# A nanobody against a TlpA family disulfide reductase

The target was a TlpA family protein disulfide reductase from Gemmatimonadota.

Target sequence: MTGRRFALAVVLWSAVACARSDAPPTEVAVGKPIPPYAATTLEGKAASIADQKGKVVLLNVWATWCAPCREEIPYLQSLYDQHAANGLEVIGVSVDASGSEATIRDFRTDFGMRYPIWLDPDERVQTLYMALGVPASYLIDREGVLRWKHLGTVRATDTSFTKALGEALGAPLN

Starting nanobody, numbered sequentially along the chain: DVQLQASGGGSVQAGGSLRLSCVASQNVSDFLGLGWYRQVPGSQRERVALIIRDLTGIAGSVEGRFTISRDNAKNSIYLQMNNLKPEDSAVYYCRAEGVDIYWGQGTQVTVSS

The predicted pose of the binder on its target:
Amino acid sequence: MTGRRFALAVVLWSAVACARSDAPPTEVAVGKPIPPYAATTLEGKAASIADQKGKVVLLNVWATWCAPCREEIPYLQSLYDQHAANGLEVIGVSVDASGSEATIRDFRTDFGMRYPIWLDPDERVQTLYMALGVPASYLIDREGVLRWKHLGTVRATDTSFTKALGEALGAPLN
Amino acid sequence: DVQLQASGGGSVQAGGSLRLSCVASQNVSDFLGLGWYRQVPGSQRERVALIIRDLTGIAGSVEGRFTISRDNAKNSIYLQMNNLKPEDSAVYYCRAEGVDIYWGQGTQVTVSS
Repeated sequence: MTGRRFALAVVLWSAVACARSDAPPTEVAVGKPIPPYAATTLEGKAASIADQKGKVVLLNVWATWCAPCREEIPYLQSLYDQHAANGLEVIGVSVDASGSEATIRDFRTDFGMRYPIWLDPDERVQTLYMALGVPASYLIDREGVLRWKHLGTVRATDTSFTKALGEALGAPLN
Repeated sequence: DVQLQASGGGSVQAGGSLRLSCVASQNVSDFLGLGWYRQVPGSQRERVALIIRDLTGIAGSVEGRFTISRDNAKNSIYLQMNNLKPEDSAVYYCRAEGVDIYWGQGTQVTVSS
């Protein structure tokens, strides 16, 4: 009675990892549904883009080490303050490395960020949404359709942004 | 399992150049994301260059000095580093992203004044 011990080839659990090779990239284009994305919040809770249906989402990919990211925070916070009651959600997706949670909390306090922060230490959002750098921002309408995207800071003087945001909210920005 | 082997680091004077290489144990074309990162002890790693599909991104701190490229025939990605500065001294890591994330072991770059 030989050889049945080698059913330990069950160790080839690597089959789970090997069975899921790279998926084809989903298109990320204005006018198309945004690809599904989920993360853990800074508070340790699960969150997803799908949970935001019915809200307009401004998703901002950033990091604490990113100087241009710091430059735009006052504007992002002001949008959140002004438009949350009309259904704007602002979400900061941090791509800081694992173990940076205390640094991110200190940064949030120092820069007055009161909108939700999601954690992505593996930078999965960058590959999924084709964010070639930070900051990068994505405006998603109430139906989950991408309406505007940008690599670089979000500025109040960007009329393509302010128009897209006003249209997504259903009212011109003042 | 995917293995990444980074090489090409070393010591160089400011203004010099180095080319880092990272060889993958599978086709690099199988990954959605490829990149180079650097880390100084006690700090977070910093992304310096990224390939997503056929598009490339370079961090602002090294823009105009560093270039990332891929050679699918050699299963390799490269980081060309020109006009090196002392602040570029770090351990450099290559990264490959598909369903899972894989890291190279790192190669030291030291830039002296």

Every structure and binding outcome here was predicted from a modeled interface, and none was measured.

## CDR2 at the target's M130 and L132

The first step was L to Q at position 55, and predicted binding went up. In CDR2, the leucine had rested against the target's L132. The glutamine kept that contact and also reached M130, while the binder's L32 eased away from the target's T127. Glutamine may suit this spot because it can lay its methylenes against nonpolar neighbors and leave its amide in water. This became the working design.

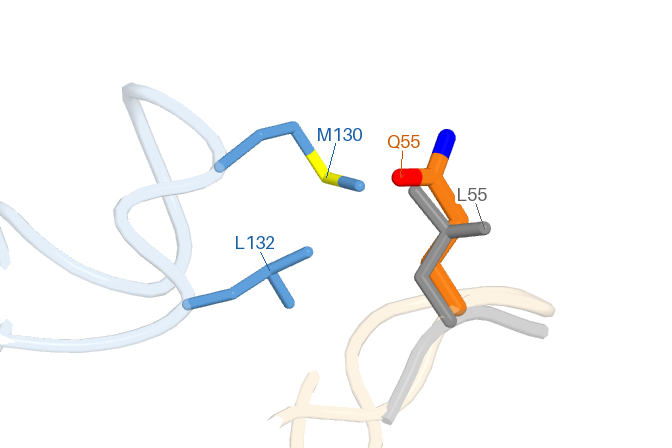
L to Q at position 55 beside the target's M130 and L132, with the old side chain gray, the new one orange and target residues blue. These views use one predicted model apiece and draw its polar contacts as dashes; the description keeps to bonds found in a majority of the models.

For Q to W at position 55, the prediction was weaker binding. The tryptophan touched the same M130 and L132, but the nanobody settled differently. Its framework residue R47 gained contacts with the target's E123, T127 and L132, while Y37 lost its packing against E123 and Q44 lost hydrogen bonds to W65 and D96. The indole was probably too bulky for the original seating, and Q55 stayed.

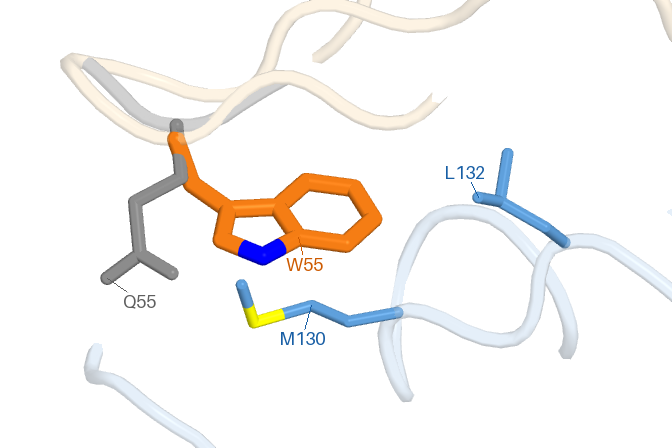
Q to W at position 55 near the target's M130 and L132, with the old binder overlaid on the new pose.

## CDR1, CDR2 and CDR3 around the target's R124 and T127

With L to W at position 32, modeled binding held steady. This CDR1 leucine only grazed the target's T127, whereas the tryptophan reached A23 and P24, near the target's N-terminus. That extra surface apparently added little, and the leucine was retained.

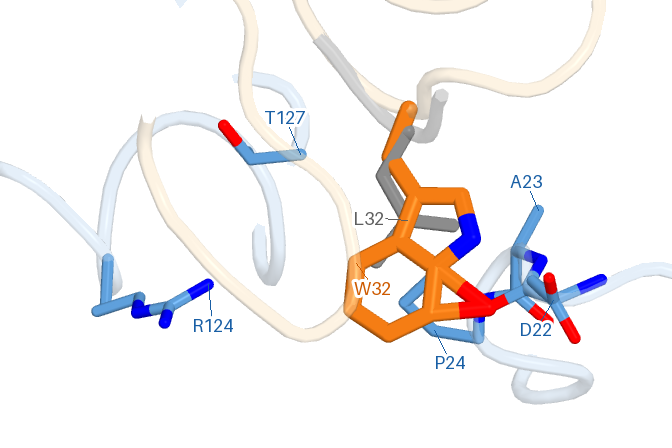
L to W at position 32, with the target's D22, A23, P24, R124 and T127.

On changing I to F at position 101, predicted binding went down. Both side chains lay against the target's D122 and R124, but the neighbors in CDR3 suffered. The binder's E97 stopped packing against R124, and the backbone of G98 and V99 lost its hydrogen bonds to that arginine. The rigid ring probably disturbed the fit of the loop around R124, so it was not kept.

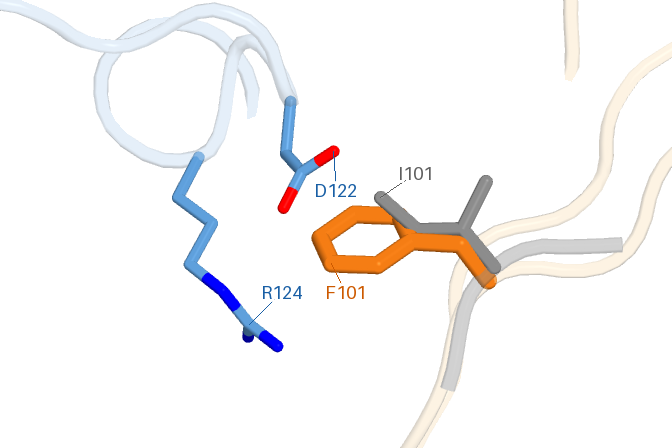
I to F at position 101 beside the target's D122 and R124.

The next step paired I to Y at position 52 with I to Q at position 101, and the prediction was much weaker binding. In CDR2, I52 had spanned the target's T127, M130 and L132. The tyrosine gave up L132 and reached T26 and L128, while Q101 kept D122 but lost R124. The nanobody also moved, trading Y37 and Q44 contacts for new ones through R47. Either substitution could have done the damage, and both were dropped.

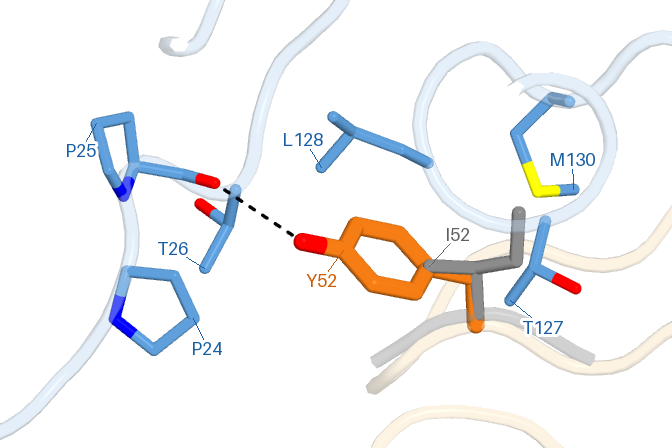
I to Y at position 52, with the target's T26, T127, L128 and M130 and the old binder overlaid on the new pose.

With R to G at position 95, predicted binding weakened sharply. This CDR3 arginine had hydrogen-bonded to the backbone of the target's D122, and without it the nanobody could not be placed reliably. Glycine removes a hydrogen-bond donor and a positive charge beside the acidic D122 and E123, and it may also loosen the base of the loop. R95 stayed.

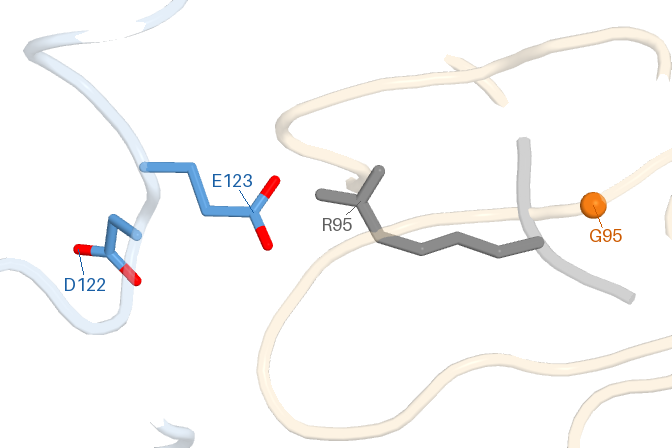
R to G at position 95, with the target's D122 and E123.

After I to V at position 101, modeled binding went down. The valine, shorter by one carbon, still touched the target's D122 but no longer R124. The binder's L32 and R53 picked up the target's P25, while Q44 lost its hydrogen bond to W65. Taken with the phenylalanine, this suggested a closely sized space that isoleucine filled well, and I101 remained.

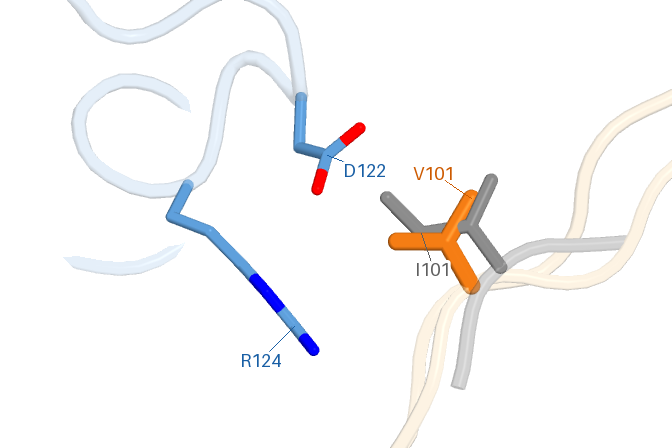
I to V at position 101 beside the target's D122 and R124.

For G to S at position 98, the prediction was flat. Glycine and serine both hydrogen-bonded to the target's R124 through the backbone, an interaction that needs no side chain. The added hydroxyl found no partner on the target, and the working design kept its glycine.

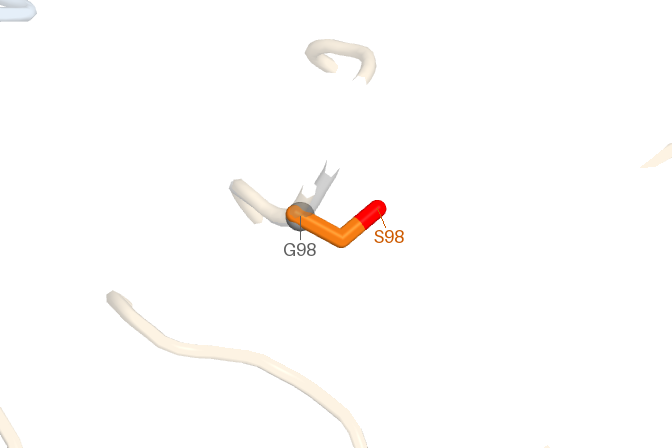
G to S at position 98, with the old binder overlaid on the new pose and no target residue near enough to draw.

With G to Y at position 33, predicted binding weakened greatly. The CDR1 glycine had been in only faint contact with the target's T127, and the tyrosine variant gave no trustworthy arrangement of the complex. A glycine can make little contact yet have little room above it, so the ring probably did not fit. It was discarded.

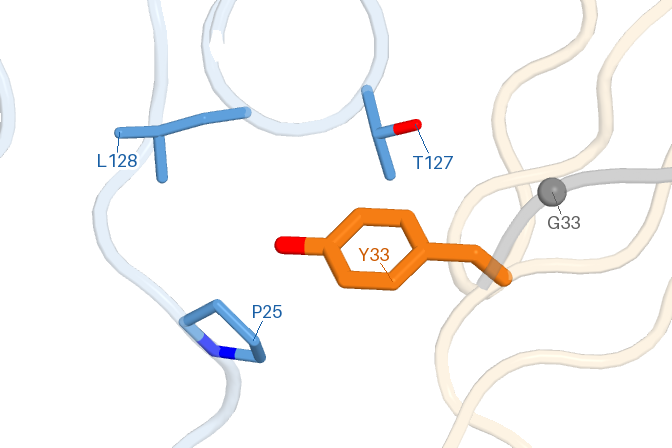
G to Y at position 33, with the target's P25, T127 and L128.

## CDR2 and CDR1 from the target's T127 to L132

On changing G to A at position 57, predicted binding fell. The alanine pressed against the target's L132, which the glycine had only brushed, and the nanobody repositioned. The binder's R95 gained a salt bridge to E123, and L32 and R47 gained contacts with T127 and Q126, but the Y37 packing and the Q44 bonds to W65 and D96 went. Even a methyl may have crowded this part of CDR2, so G57 stayed.

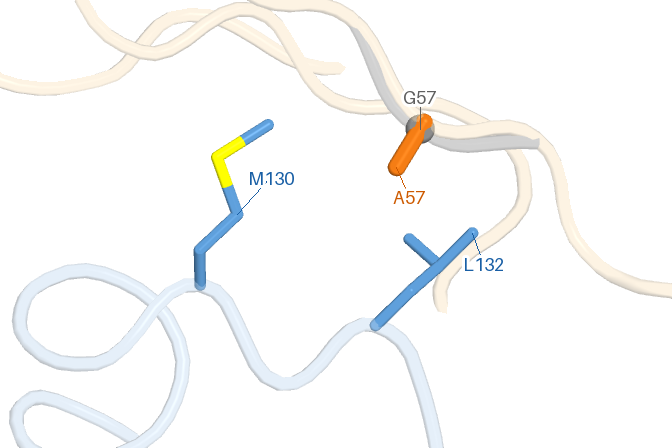
G to A at position 57 near the target's M130 and L132, with the old binder overlaid on the new pose.

For I to V at position 52, the prediction was essentially unchanged binding. The valine held the target's T127 and M130 but fell short of L132. The nanobody again moved, losing the same Y37 and Q44 contacts while R47 engaged E123, Q126 and T127. Those losses therefore did not always carry a penalty, and may not fully explain the earlier declines. The working design kept I52.

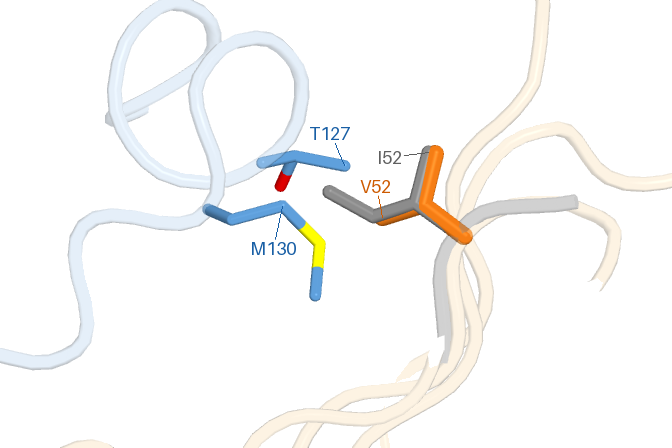
I to V at position 52 near the target's T127 and M130, with the old binder overlaid on the new pose.

With G to S at position 33 and Q to L at position 55 together, modeled binding held steady. The serine sat against the target's T127 and hydrogen-bonded to it. The restored leucine touched both M130 and L132, so reaching M130 was not unique to glutamine. Since leucine had been the poorer residue in the first step, a gain from serine may have offset a loss at position 55. The pair was not carried forward.

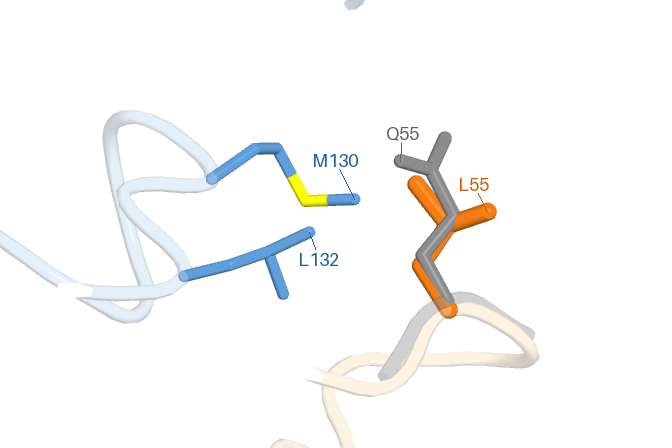
Q to L at position 55 beside the target's M130 and L132.

After L to M at position 32 combined with L to V at position 50, predicted binding went up. The methionine, like the leucine, only skimmed the target's T127, and the smaller valine in CDR2 drew back from L132. The binder's R47 exchanged its hydrogen bond to Q126 for bonds to the backbone of A131 and L132. Trimming position 50 may have let the arginine reach that loop, whose carbonyls would suit a guanidinium group, but neither substitution was tested alone. Both entered the working design.

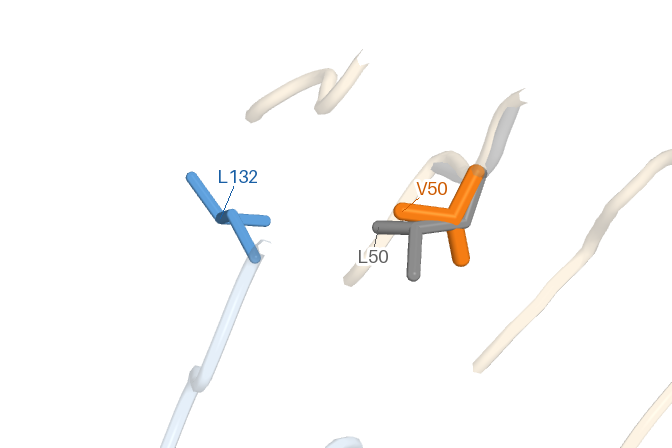
L to V at position 50 near the target's L132, with the old binder overlaid on the new pose.

## The three CDRs along the target's D122 to L132

For R to Y at position 95 together with D to F at position 100, the prediction was far weaker binding. R95 had bonded to the backbone of the target's D122, while D100 lay at the fringe of R124. With both charged CDR3 residues turned aromatic, no dependable complex emerged. The earlier glycine result made loss of the arginine a likely cause, although the phenylalanine could have contributed. Neither was kept.

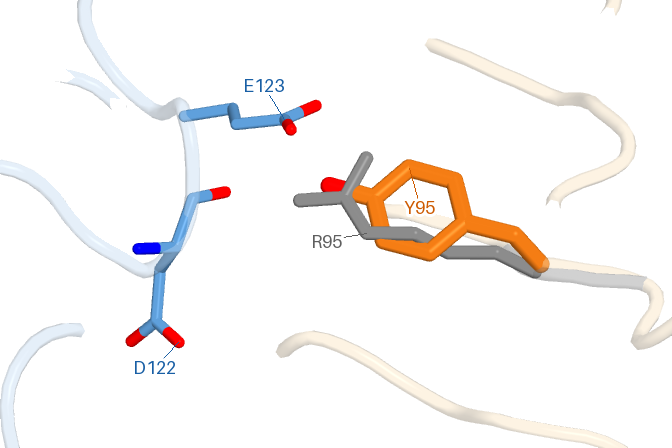
R to Y at position 95 with the target's D122 and E123, the variant overlaid on the earlier design's pose.

With G to Y at position 33 and T to F at position 56, predicted binding weakened severely. The original residues had made only glancing contact with the target's T127 and L132, respectively, and the variant could not be positioned with any certainty. Y33 had already had that effect alone, so little could be learned about F56. Both were set aside.

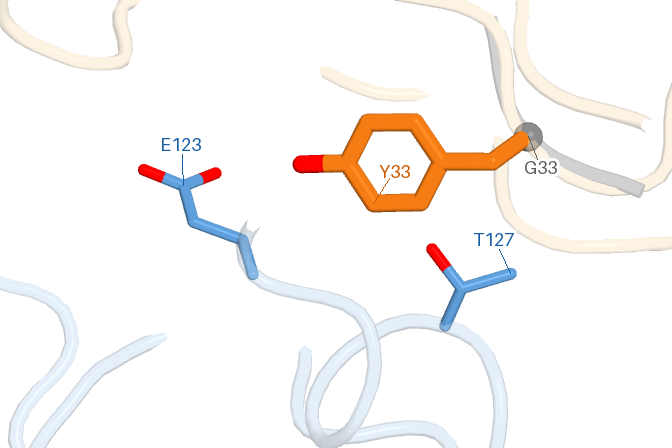
G to Y at position 33 with the target's E123 and T127, the variant overlaid on the earlier design's pose.

On changing M to W at position 32, modeled binding stayed put. Where the methionine had hovered near the target's T127, the tryptophan lay along A23, P24 and P25, and the binder's V99 gained a contact with D22. Once again, covering more of this N-terminal stretch brought no evident benefit, and M32 remained.

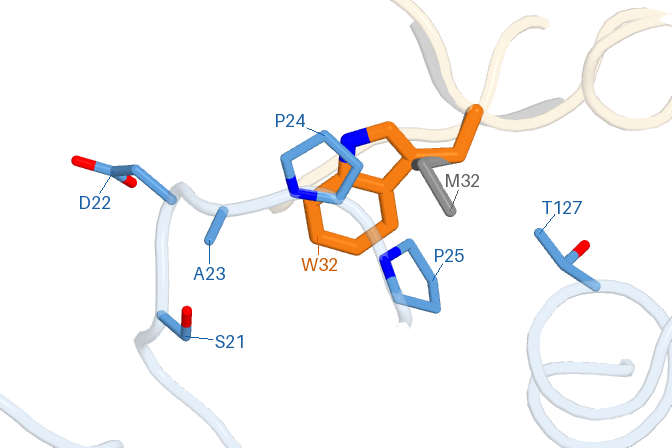
M to W at position 32, with the target's S21 through P25 and T127.

For G to S at position 33, now on its own, the prediction was stronger binding. The serine fitted against the target's T127, which glycine had scarcely reached. No hydrogen bond appeared this time, so the gain probably came from filling a small gap, one too tight for tyrosine. It also supported the idea that leucine at position 55 had masked a benefit earlier. S33 joined the working design.

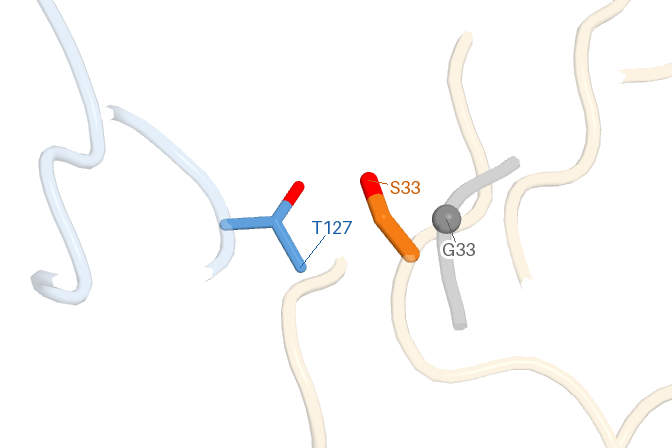
G to S at position 33 beside the target's T127.

With G to P at position 57 and I to P at position 58, predicted binding weakened drastically. Both original residues lay at the edge of the target's L132, and the variant yielded no credible binding arrangement. Proline restricts the backbone and removes its amide hydrogen, so two in a row probably distorted the end of CDR2. Their separate effects were unknown, and neither was retained.

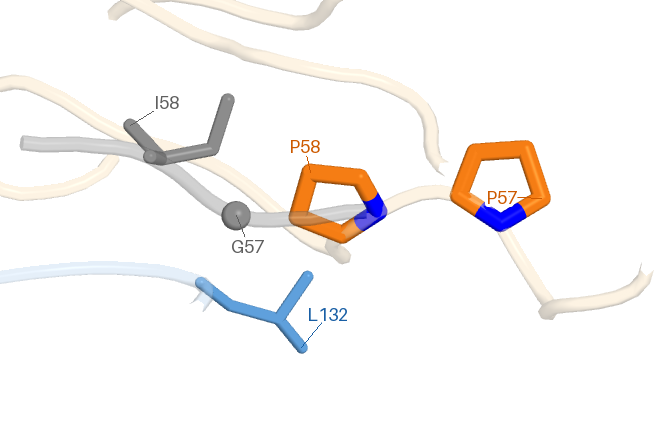
G to P at position 57 and I to P at position 58 near the target's L132, the variant overlaid on the earlier design's pose.

## What this target wants

The best design carried L to M at position 32, G to S at position 33, L to V at position 50 and L to Q at position 55. It was predicted to bind far better than the starting nanobody, with a confidently modeled interface.

Final sequence: DVQLQASGGGSVQAGGSLRLSCVASQNVSDFMSLGWYRQVPGSQRERVAVIIRDQTGIAGSVEGRFTISRDNAKNSIYLQMNNLKPEDSAVYYCRAEGVDIYWGQGTQVTVSS

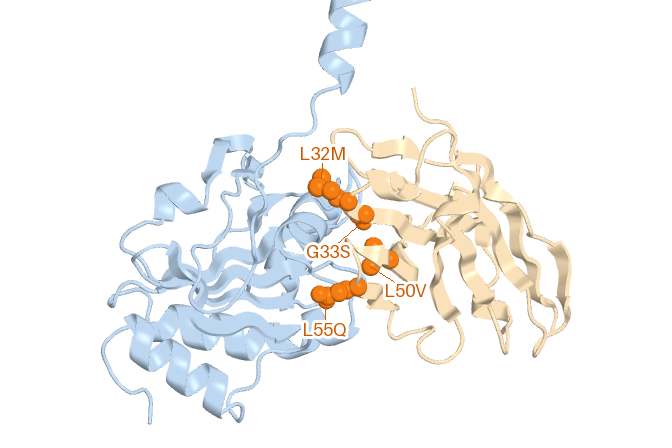
The whole final complex, with the target pale blue, the binder pale orange and the side chains that differ from the start as orange spheres.

Around the target's D122 and R124, the predictions favored leaving CDR3 intact. That meant arginine at position 95 for the D122 backbone and isoleucine at position 101, where both larger and smaller side chains did worse. The binder's E97 formed a salt bridge with R124 and a hydrogen bond with T127, and the backbone at positions 98 and 99 also held R124.

Across the target's T127, M130 and L132, the predictions favored modest side chains: serine at position 33, isoleucine or valine at 52, glutamine at 55 and glycine at 57. Valine at 50 was favored in combination with methionine at 32. The binder's R53 added contact with M130, and its framework contributed Y37 at E123, Q44 at W65, D96 and A97, and R47 at the backbone of A131 and L132, though none of these four was varied.

The predictions argued against aromatic rings at positions 33, 55 and 101, against replacing R95, and against paired prolines at 57 and 58. Reaching toward the target's N-terminus from position 32 was tolerated but brought no computed gain.